Antibody substitutions against molybdopterin converting factor subunit 1

The target is bacterial molybdopterin converting factor subunit 1, the small sulfur carrier of molybdenum cofactor synthesis.

Target sequence: MIRIIFFAQLRESLGVGEIQWPLNQIETLESVISELQSQSEIWRRALSNQNLLMSINKEFAKPDSKVKPGDEVAFFPPVTGG

The site spans helices, a strand and adjoining loops, mixing hydrophobic side chains with polar and charged ones. The binder is an antibody Fv whose heavy chain (HC) and light chain (LC) are each numbered sequentially.

Starting design: VH: EVQLVESGGGLIQPGGSLRLSCVVSGFSIKKPPMSWIRQAPGKGLEWVSVIYGRGITLYADSVKGRFTISRDSSQNTLYLQMNSLRAEDTAVYYCARLEHEEFAWGQGTLVTVSS VL: DIQMTQSPSPLSASVGDRVTITCQASQDIDIYVNWYQQKPGKAPKLLIHDADTLHAGVPSRFSGSGSGTDFTFTISSLQPEDIATYYCQQDIKYPVTFGGGTKVEIK

A model of the two together, with the target as the first chain:
């Protein structure tokens, strides 16, 4: 299991601020994002922004970063000029 | 052929409980988001709840804490447990898949909450 | 929550008329509005998604337009079988919300 946190507009759009997500082996963050996106069109759109910010255990992360059971993953909306 | 068939509606007193069922054929309910939408007599549509493939659930504020959405993938059946029912919960309840490529609604089941 | 305000409601028109229904969102919803038709005693049927895209099998007399907060649904030539209540709905974020509906009647 991993803990996934959604901040700001992501929390608002998805209707949840935090979920527990099944993970029993090491995966890439990109793989986790892909599974989250497959839940609905709203999830896909919210998590498909190319400027999406992410962290693992409170450290900045990238899509190729490794996620293991017990990790805390967070997603932040991008800062945009408008 | 896709079919969604709701059942379990009826007349109940305020404070009572009912469980609605939606038996689905033509697709598996294991992965797609599945929703309940209600329509009070002569009124518009109101989204009630959704369940996702991984078991995440969301509820409208008007039913949060009183209603529980669930499913049984082995029976391909969606449920809505409705507790502490109120007069304002009186409506036809539809189960639905709202994704536009796989859009599908059932015929509805009427819940009447009245003394 | 995003409020969706429809007008007119109700609407009376003659067969062959051009019918226009508007929907206003309480905040910017980009193009993420759907339009449904509900005939008496029946479940809603999806007509248009993403503001202007016809759902498969929907007659071309139905159309939609708009973005941001203001959206328009049009029946170019009303047919007797188009007697129904029409709803807009946003699906940009939860909770998904519907307009109050526009009942289209033959005068």
């Amino acid at each position: 299991m991993i803990r996934i946190i959604f901040f700001a507009q992501l929390r608002e759009s998805l209707g949840v601020g935090e979920i527990q997500w099944p993970l029993n082996q090491i995966e890439t963050l990109e793989s986790v994002i892909s599974e989250l996106q497959s839940q609905s069109e709203i999830w896909r759109r919210a998590l498909s922004n190319q400027n999406l910010l992410m962290s693992i255990n409170k450290e900045f992360a990238k899509p190729d970063s490794k996620v293991k059971p017990g990790d805390e993953v967070a997603f932040f909306p991008p800062v945009t000029g408008g | 052929e896709v079919q969604l068939v709701e059942s379990g509606g009826g007349l109940i007193q305020p404070g009572g409980s009912l469980r609605l069922s939606c038996v689905v054929s033509g697709f598996s309910i294991k992965k797609p988001p599945m929703s309940w939408i209600r329509q009070a007599p002569g009124k518009g549509l109101e989204w009630v709840s959704v369940i996702y493939g991984r078991g995440i659930t969301l509820y409208a504020d008007s039913v949060k804490g009183r209603f529980t959405i669930s499913r049984d993938s082995s029976q391909n059946t969606l449920y809505l447990q409705m507790n502490s029912l109120r007069a304002e919960d009186t409506a036809v309840y539809y189960c639905a898949r709202l994704e536009h490529e796989e859009f599908a609604w059932g015929q509805g089941t009427l819940v009447t909450v009245s003394s | 929550d995003i409020q969706m305000t429809q007008s007119p409601s109700p609407l009376s028109a003659s067969v062959g008329d051009r019918v226009t229904i508007t929907c206003q969102a309480s905040q910017d919803i980009d193009i993420y509005v759907n339009w449904y038709q509900q005939k008496p005693g029946k479940a809603p049927k999806l007509l248009i998604h993403d503001a202007d895209t016809l759902h498969a099998g929907v007659p071309s007399r139905f159309s939609g337009s708009g973005s941001g907060t203001d959206f328009t649904f049009t029946i170019s030539s009303l047919q007797p079988e188009d007697i129904a209540t029409y709803y807009c709905q946003q699906d940009i974020k939860y909770p998904v919300t519907f307009g109050g509906g526009t009942k289209v009647e033959i005068k």

At the outset, the HC loops face target Ile19, Trp21 and the stretch from Gln39 to Trp43, while the LC loops face target Glu12 to Leu14, Ile42 and Arg45. All structures and binding changes here come from a model's predictions, and none is measured.

Step 1 changes HC glutamate 99 to tyrosine. The glutamate lies against target Ser40 and Glu41 and hydrogen bonds to the Glu41 backbone, despite the like charges. Predicted affinity falls sharply, and the starting design remains the incumbent. The model cannot place the variant reliably, but the backbone bond may be worth more than the repulsion costs.

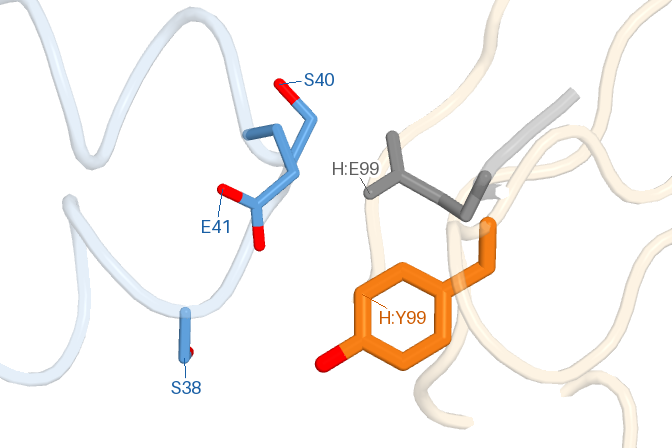
HC glutamate 99 (gray) to tyrosine (orange), with target Ser38, Ser40 and Glu41 in blue. Only one of the repeated predictions is pictured each time, with dashes for its possible hydrogen bonds; the text counts only contacts that most of the models share.

Step 2 takes LC valine 96, which grazes target Ile42, to leucine. Predicted binding is essentially unchanged, so valine stays. The longer side chain still only brushes Ile42, and HC Glu99 loses both its backbone bond and its unfavorable charge pairing with target Glu41.

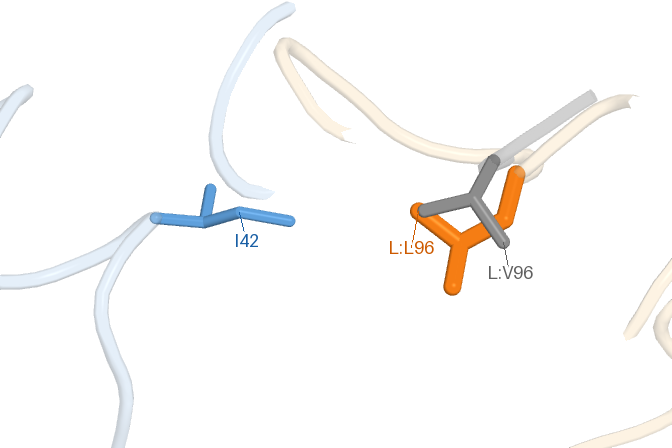
LC valine 96 to leucine, beside target Ile42.

Step 3 changes HC arginine 54 to phenylalanine. The arginine rests on target Trp21 and forms a salt bridge with Glu35. Predicted affinity holds about level, and arginine is retained. The ring meets target Trp21 and Pro22, and the HC Gly53 backbone bonds to target Gln39, perhaps offsetting the lost salt bridge.

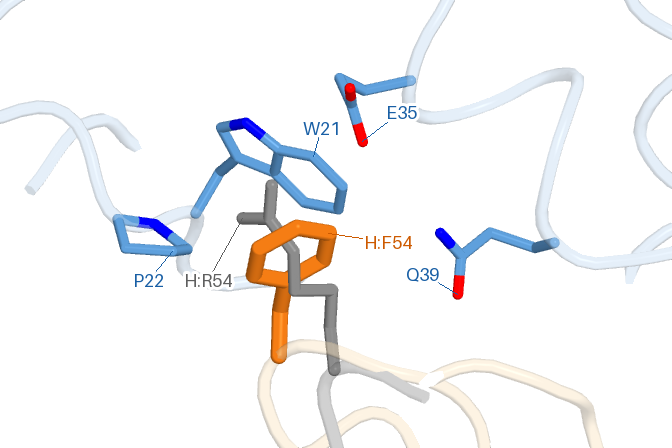
HC arginine 54 to phenylalanine, with target Trp21, Pro22, Glu35 and Gln39.

Step 4 combines HC tyrosine 52 to asparagine, HC leucine 58 to phenylalanine, LC tyrosine 32 to phenylalanine and LC isoleucine 92 to glutamine. HC Tyr52 contacts target Gln39, Ser40 and Trp43. The next two touch target Gly15 and Arg45 respectively, and the isoleucine is peripheral. By the model, this variant is much less likely to bind, and it is dropped. No dependable structure emerges, and no single substitution can be blamed.

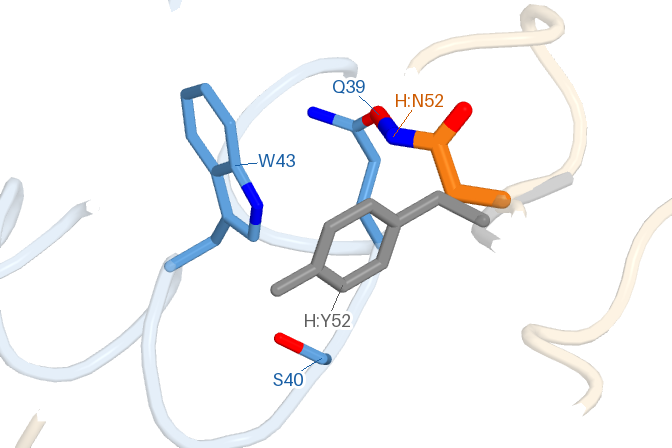
HC tyrosine 52 to asparagine, with target Gln39, Ser40 and Trp43.

Step 5 changes HC tyrosine 52 to leucine, removing a ring that sits against target Gln39, Ser40 and Trp43 and hydrogen bonds to that tryptophan. Predicted affinity rises greatly, making this the incumbent. Leucine keeps the Gln39 and Trp43 contacts, while the backbones of HC Gly53 and Arg54 gain hydrogen bonds to target Gln39. A smaller hydrophobic side chain probably lets the loop settle closer.

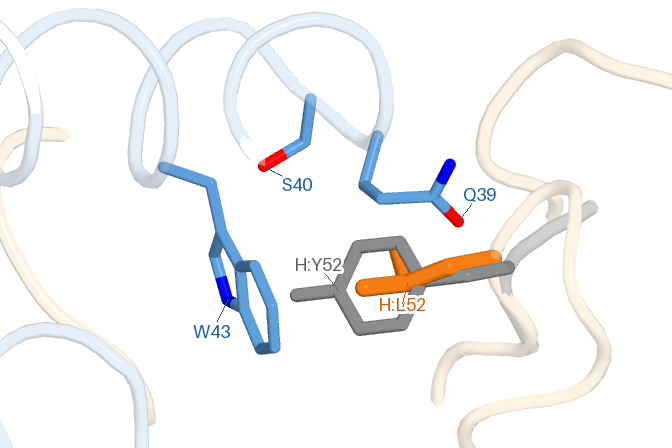
HC tyrosine 52 to leucine, with target Gln39, Ser40 and Trp43.

Step 6 takes HC proline 33, which leans on target Ser40, to glycine. Predicted binding is weaker, and proline stays. Glycine merely skims target Gln39, and LC Tyr94 loses contact with target Trp43, although LC Asp50 gains a salt bridge to target Arg45. Proline likely supplies both contact surface and loop stiffness.

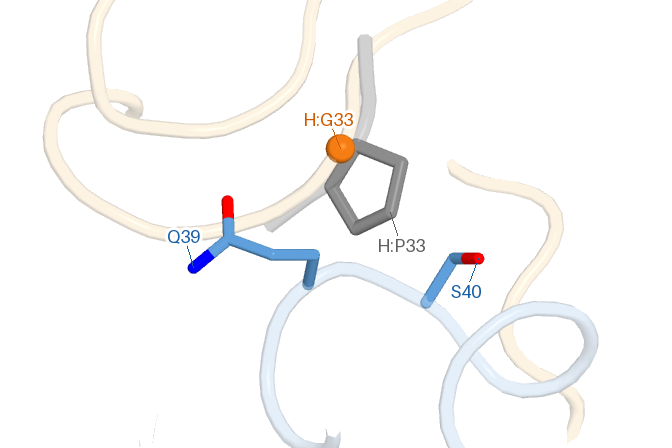
HC proline 33 to glycine, near target Gln39 and Ser40.

Step 7 brings together HC leucine 52 to valine, HC glycine 53 to serine, HC isoleucine 56 to alanine and LC isoleucine 92 to proline. The original HC residues collectively engage target Ile19, Trp21, Gln39 and Trp43, while the LC isoleucine grazes Ile42 and Arg45. The set is predicted to impair binding severely and is discarded. Its placement is uncertain, though trimming two hydrophobic side chains plausibly leaves the patch poorly covered.

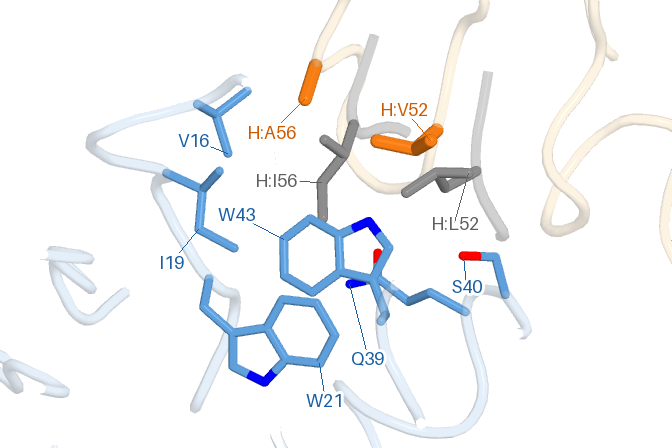
HC isoleucine 56 to alanine and leucine 52 to valine, with target Ile19, Trp21, Gln39 and Trp43.

Step 8 changes HC proline 33 to tyrosine, HC leucine 52 to valine, HC arginine 54 to alanine and LC lysine 93 to arginine. Proline touches target Ser40, leucine touches Gln39 and Trp43, and the arginine and lysine pair with target Glu35 and Glu12. Predicted affinity falls steeply, so the incumbent stands. Both salt bridges disappear, valine misses Trp43, and HC Glu99 loses its bond to the target backbone. Any of these losses could contribute.

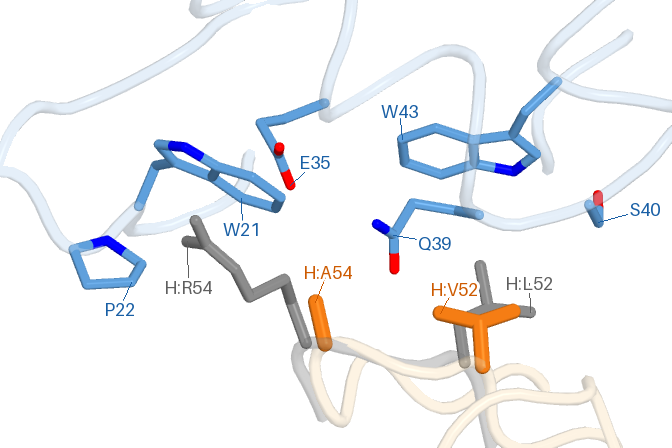
HC arginine 54 to alanine and leucine 52 to valine, with target Trp21, Glu35, Gln39 and Trp43.

Step 9 combines HC glycine 55 to valine, HC phenylalanine 103 to glutamine, LC aspartate 91 to histidine and LC lysine 93 to glutamate. Neither HC residue has a persistent target contact, while the LC pair form salt bridges with target Arg45 and Glu12. Predicted binding is stronger, and all four enter the incumbent.

HC Val55 now covers target Trp21 and Pro22, and HC Ile56 reaches Gln39, although HC Arg54 leaves Trp21 and the loop's backbone bonds to Gln39 vanish. LC His91 hydrogen bonds to target Arg45, LC Glu93 bonds to target Gln9, and HC Gln103 stays off the interface. New packing and hydrogen bonds may outweigh the losses, but the credit cannot be divided.

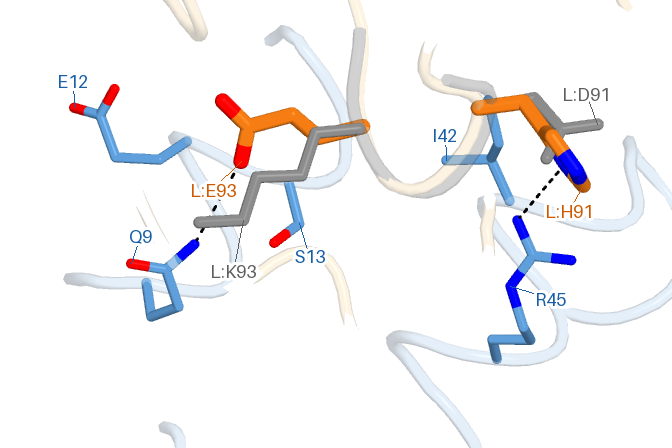
LC lysine 93 to glutamate and aspartate 91 to histidine, with target Gln9, Glu12, Ser13 and Arg45.

Step 10 changes LC glutamate 93 to tyrosine, where the glutamate bonds to target Gln9 and touches Ser13. The model rates the variant less likely to bind, and glutamate is kept. Tyrosine retains only the Ser13 contact, and HC Glu99 no longer lies against target Glu41. The bulky ring may shift how the antibody sits.

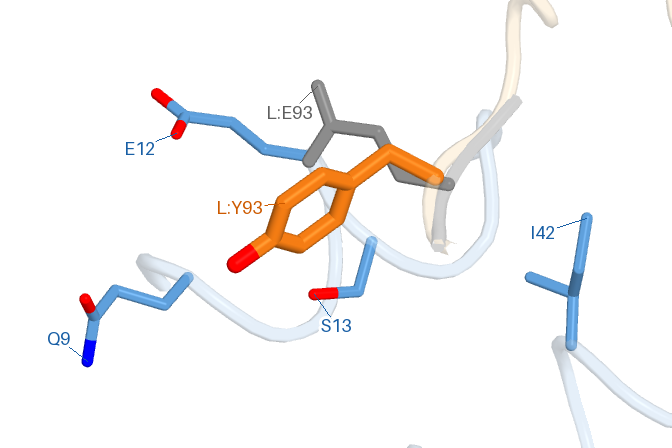
LC glutamate 93 to tyrosine, with target Gln9, Glu12 and Ser13.

Step 11 joins HC glycine 53 to histidine, HC glutamate 99 to asparagine, LC histidine 91 to tyrosine and LC glutamate 93 to tyrosine. The glycine brushes target Gln39, and the others hydrogen bond to target Glu41, Arg45 and Gln9 respectively. Predicted binding is far weaker, and none is adopted. HC His53 gains a backbone bond to Gln39 and LC Tyr93 here bonds to Gln9, but HC Asn99 disengages and LC Tyr91 trades a side-chain bond to Arg45 for packing. Those two losses are plausible causes.

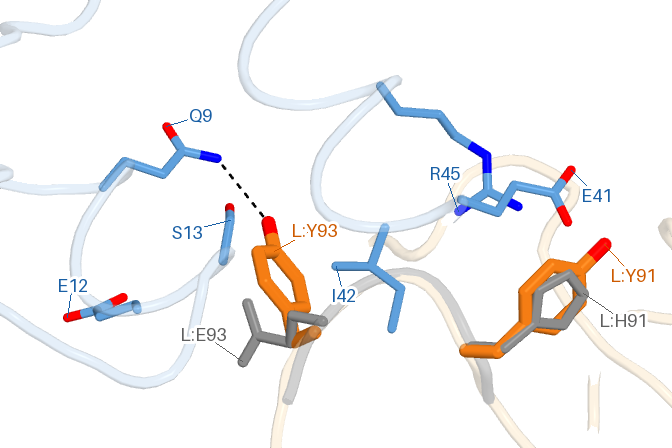
LC glutamate 93 to tyrosine and histidine 91 to tyrosine, with target Gln9, Ser13 and Arg45.

Step 12 takes LC tyrosine 94 to valine. The tyrosine nestles among target Leu14, Ile42 and Trp43, hydrogen bonds to Ser40 and pairs backbone to backbone with Ser13. A large fall in predicted affinity leaves the incumbent in place. Valine keeps the backbone bond and touches target Leu14, Gly15 and Ile42, but reaches neither Trp43 nor Ser40, and LC His91 loses a bond to target Arg45. The ring's length and hydroxyl both appear useful.

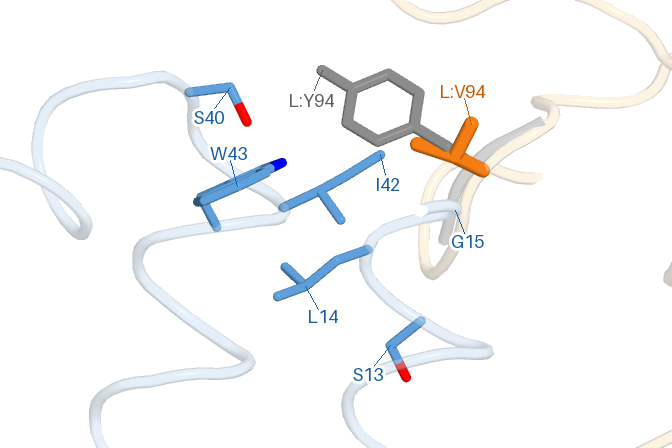
LC tyrosine 94 to valine, with target Ser13, Leu14, Ser40, Ile42 and Trp43.

Step 13 applies HC proline 33 to glycine to the present incumbent, where proline still meets target Ser40. The substitution is again predicted to impair binding and is set aside. HC Leu52 picks up Ser40 and the HC Gly53 backbone bonds to target Gln39, apparently without making up for the proline.

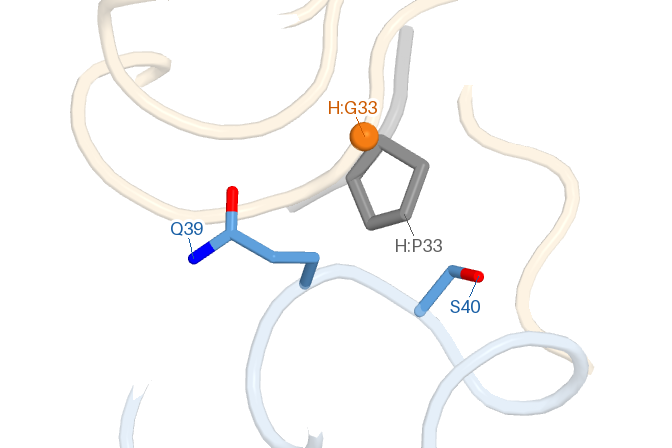
HC proline 33 to glycine, beside target Gln39 and Ser40.

Step 14 changes HC isoleucine 56 to valine, HC glutamate 99 to arginine, LC glutamate 93 to aspartate and LC valine 96 to leucine. The isoleucine spans target Ile19, Trp21, Gln39 and Trp43, the glutamates bond to Glu41 and Gln9, and the valine grazes Ile42. Predicted affinity drops heavily, and the incumbent holds. HC Val56 misses Trp21 and Gln39, and LC Asp93 bonds to target Ser13 instead of Gln9, suggesting that both lack reach. HC Arg99 finds no lasting partner, although its charge complements Glu41.

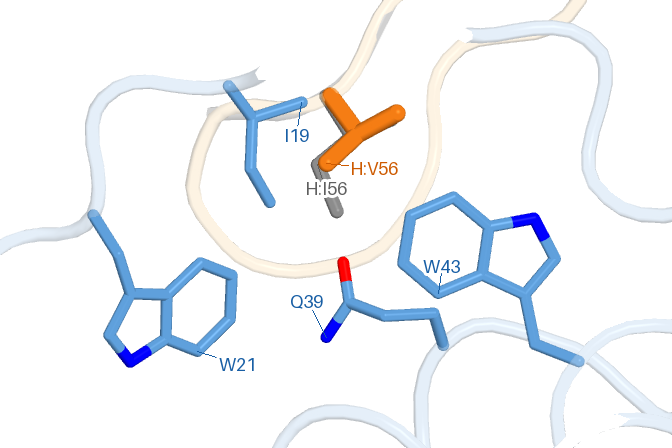
HC isoleucine 56 to valine, with target Ile19, Trp21, Gln39 and Trp43.

Step 15 combines HC leucine 52 to asparagine, HC glycine 53 to leucine, LC glutamate 93 to isoleucine and LC tyrosine 94 to tryptophan. The HC pair sit by target Gln39, with leucine also on Trp43, and the LC pair bond to target Gln9, Ser13 and Ser40. Binding becomes far less likely by the model, and the set is rejected. With no trustworthy structure, contacts cannot explain the result.

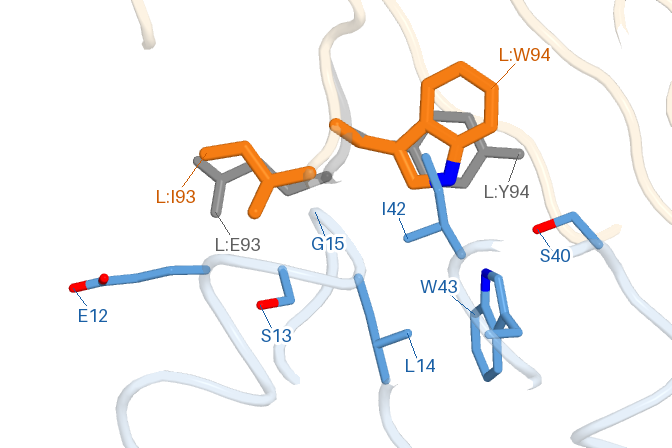
LC tyrosine 94 to tryptophan and glutamate 93 to isoleucine, with target Ser13, Leu14, Ser40, Ile42 and Trp43.

The best design is the incumbent from step 9, with far stronger predicted binding than the start and a confidently modelled interface. It carries HC Leu52, Val55 and Gln103 together with LC His91 and Glu93.

Final design: VH: EVQLVESGGGLIQPGGSLRLSCVVSGFSIKKPPMSWIRQAPGKGLEWVSVILGRVITLYADSVKGRFTISRDSSQNTLYLQMNSLRAEDTAVYYCARLEHEEQAWGQGTLVTVSS VL: DIQMTQSPSPLSASVGDRVTITCQASQDIDIYVNWYQQKPGKAPKLLIHDADTLHAGVPSRFSGSGSGTDFTFTISSLQPEDIATYYCQQHIEYPVTFGGGTKVEIK

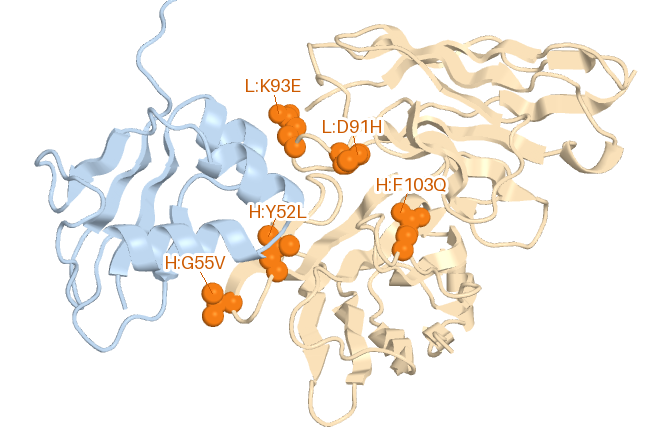
The final complex, with the target pale blue, the binder pale orange and the changed side chains as orange spheres.

The predictions favor aliphatic side chains over target Ile19, Trp21, Pro22 and Trp43. Leucine at HC 52 is the only gain traced to a single substitution, and valine at HC 55 and isoleucine at HC 56 extend that surface. Single substitutions also support proline at HC 33 against target Ser40, glutamate at HC 99 for the target Glu41 backbone, glutamate at LC 93 toward target Gln9, and tyrosine at LC 94 bridging target Leu14, Ser40 and Trp43. A hydrogen-bonding partner for target Arg45 at LC 91 looks suitable, though the evidence comes only from combinations.

The predictions disfavor glycine at HC 33, tyrosine at HC 99 or LC 93, and valine at LC 94. Less certainly, they argue against shortening HC Leu52 or Ile56. Charge matching alone is a poor guide here, since the model tolerates losing salt bridges when close packing and hydrogen bonds take their place.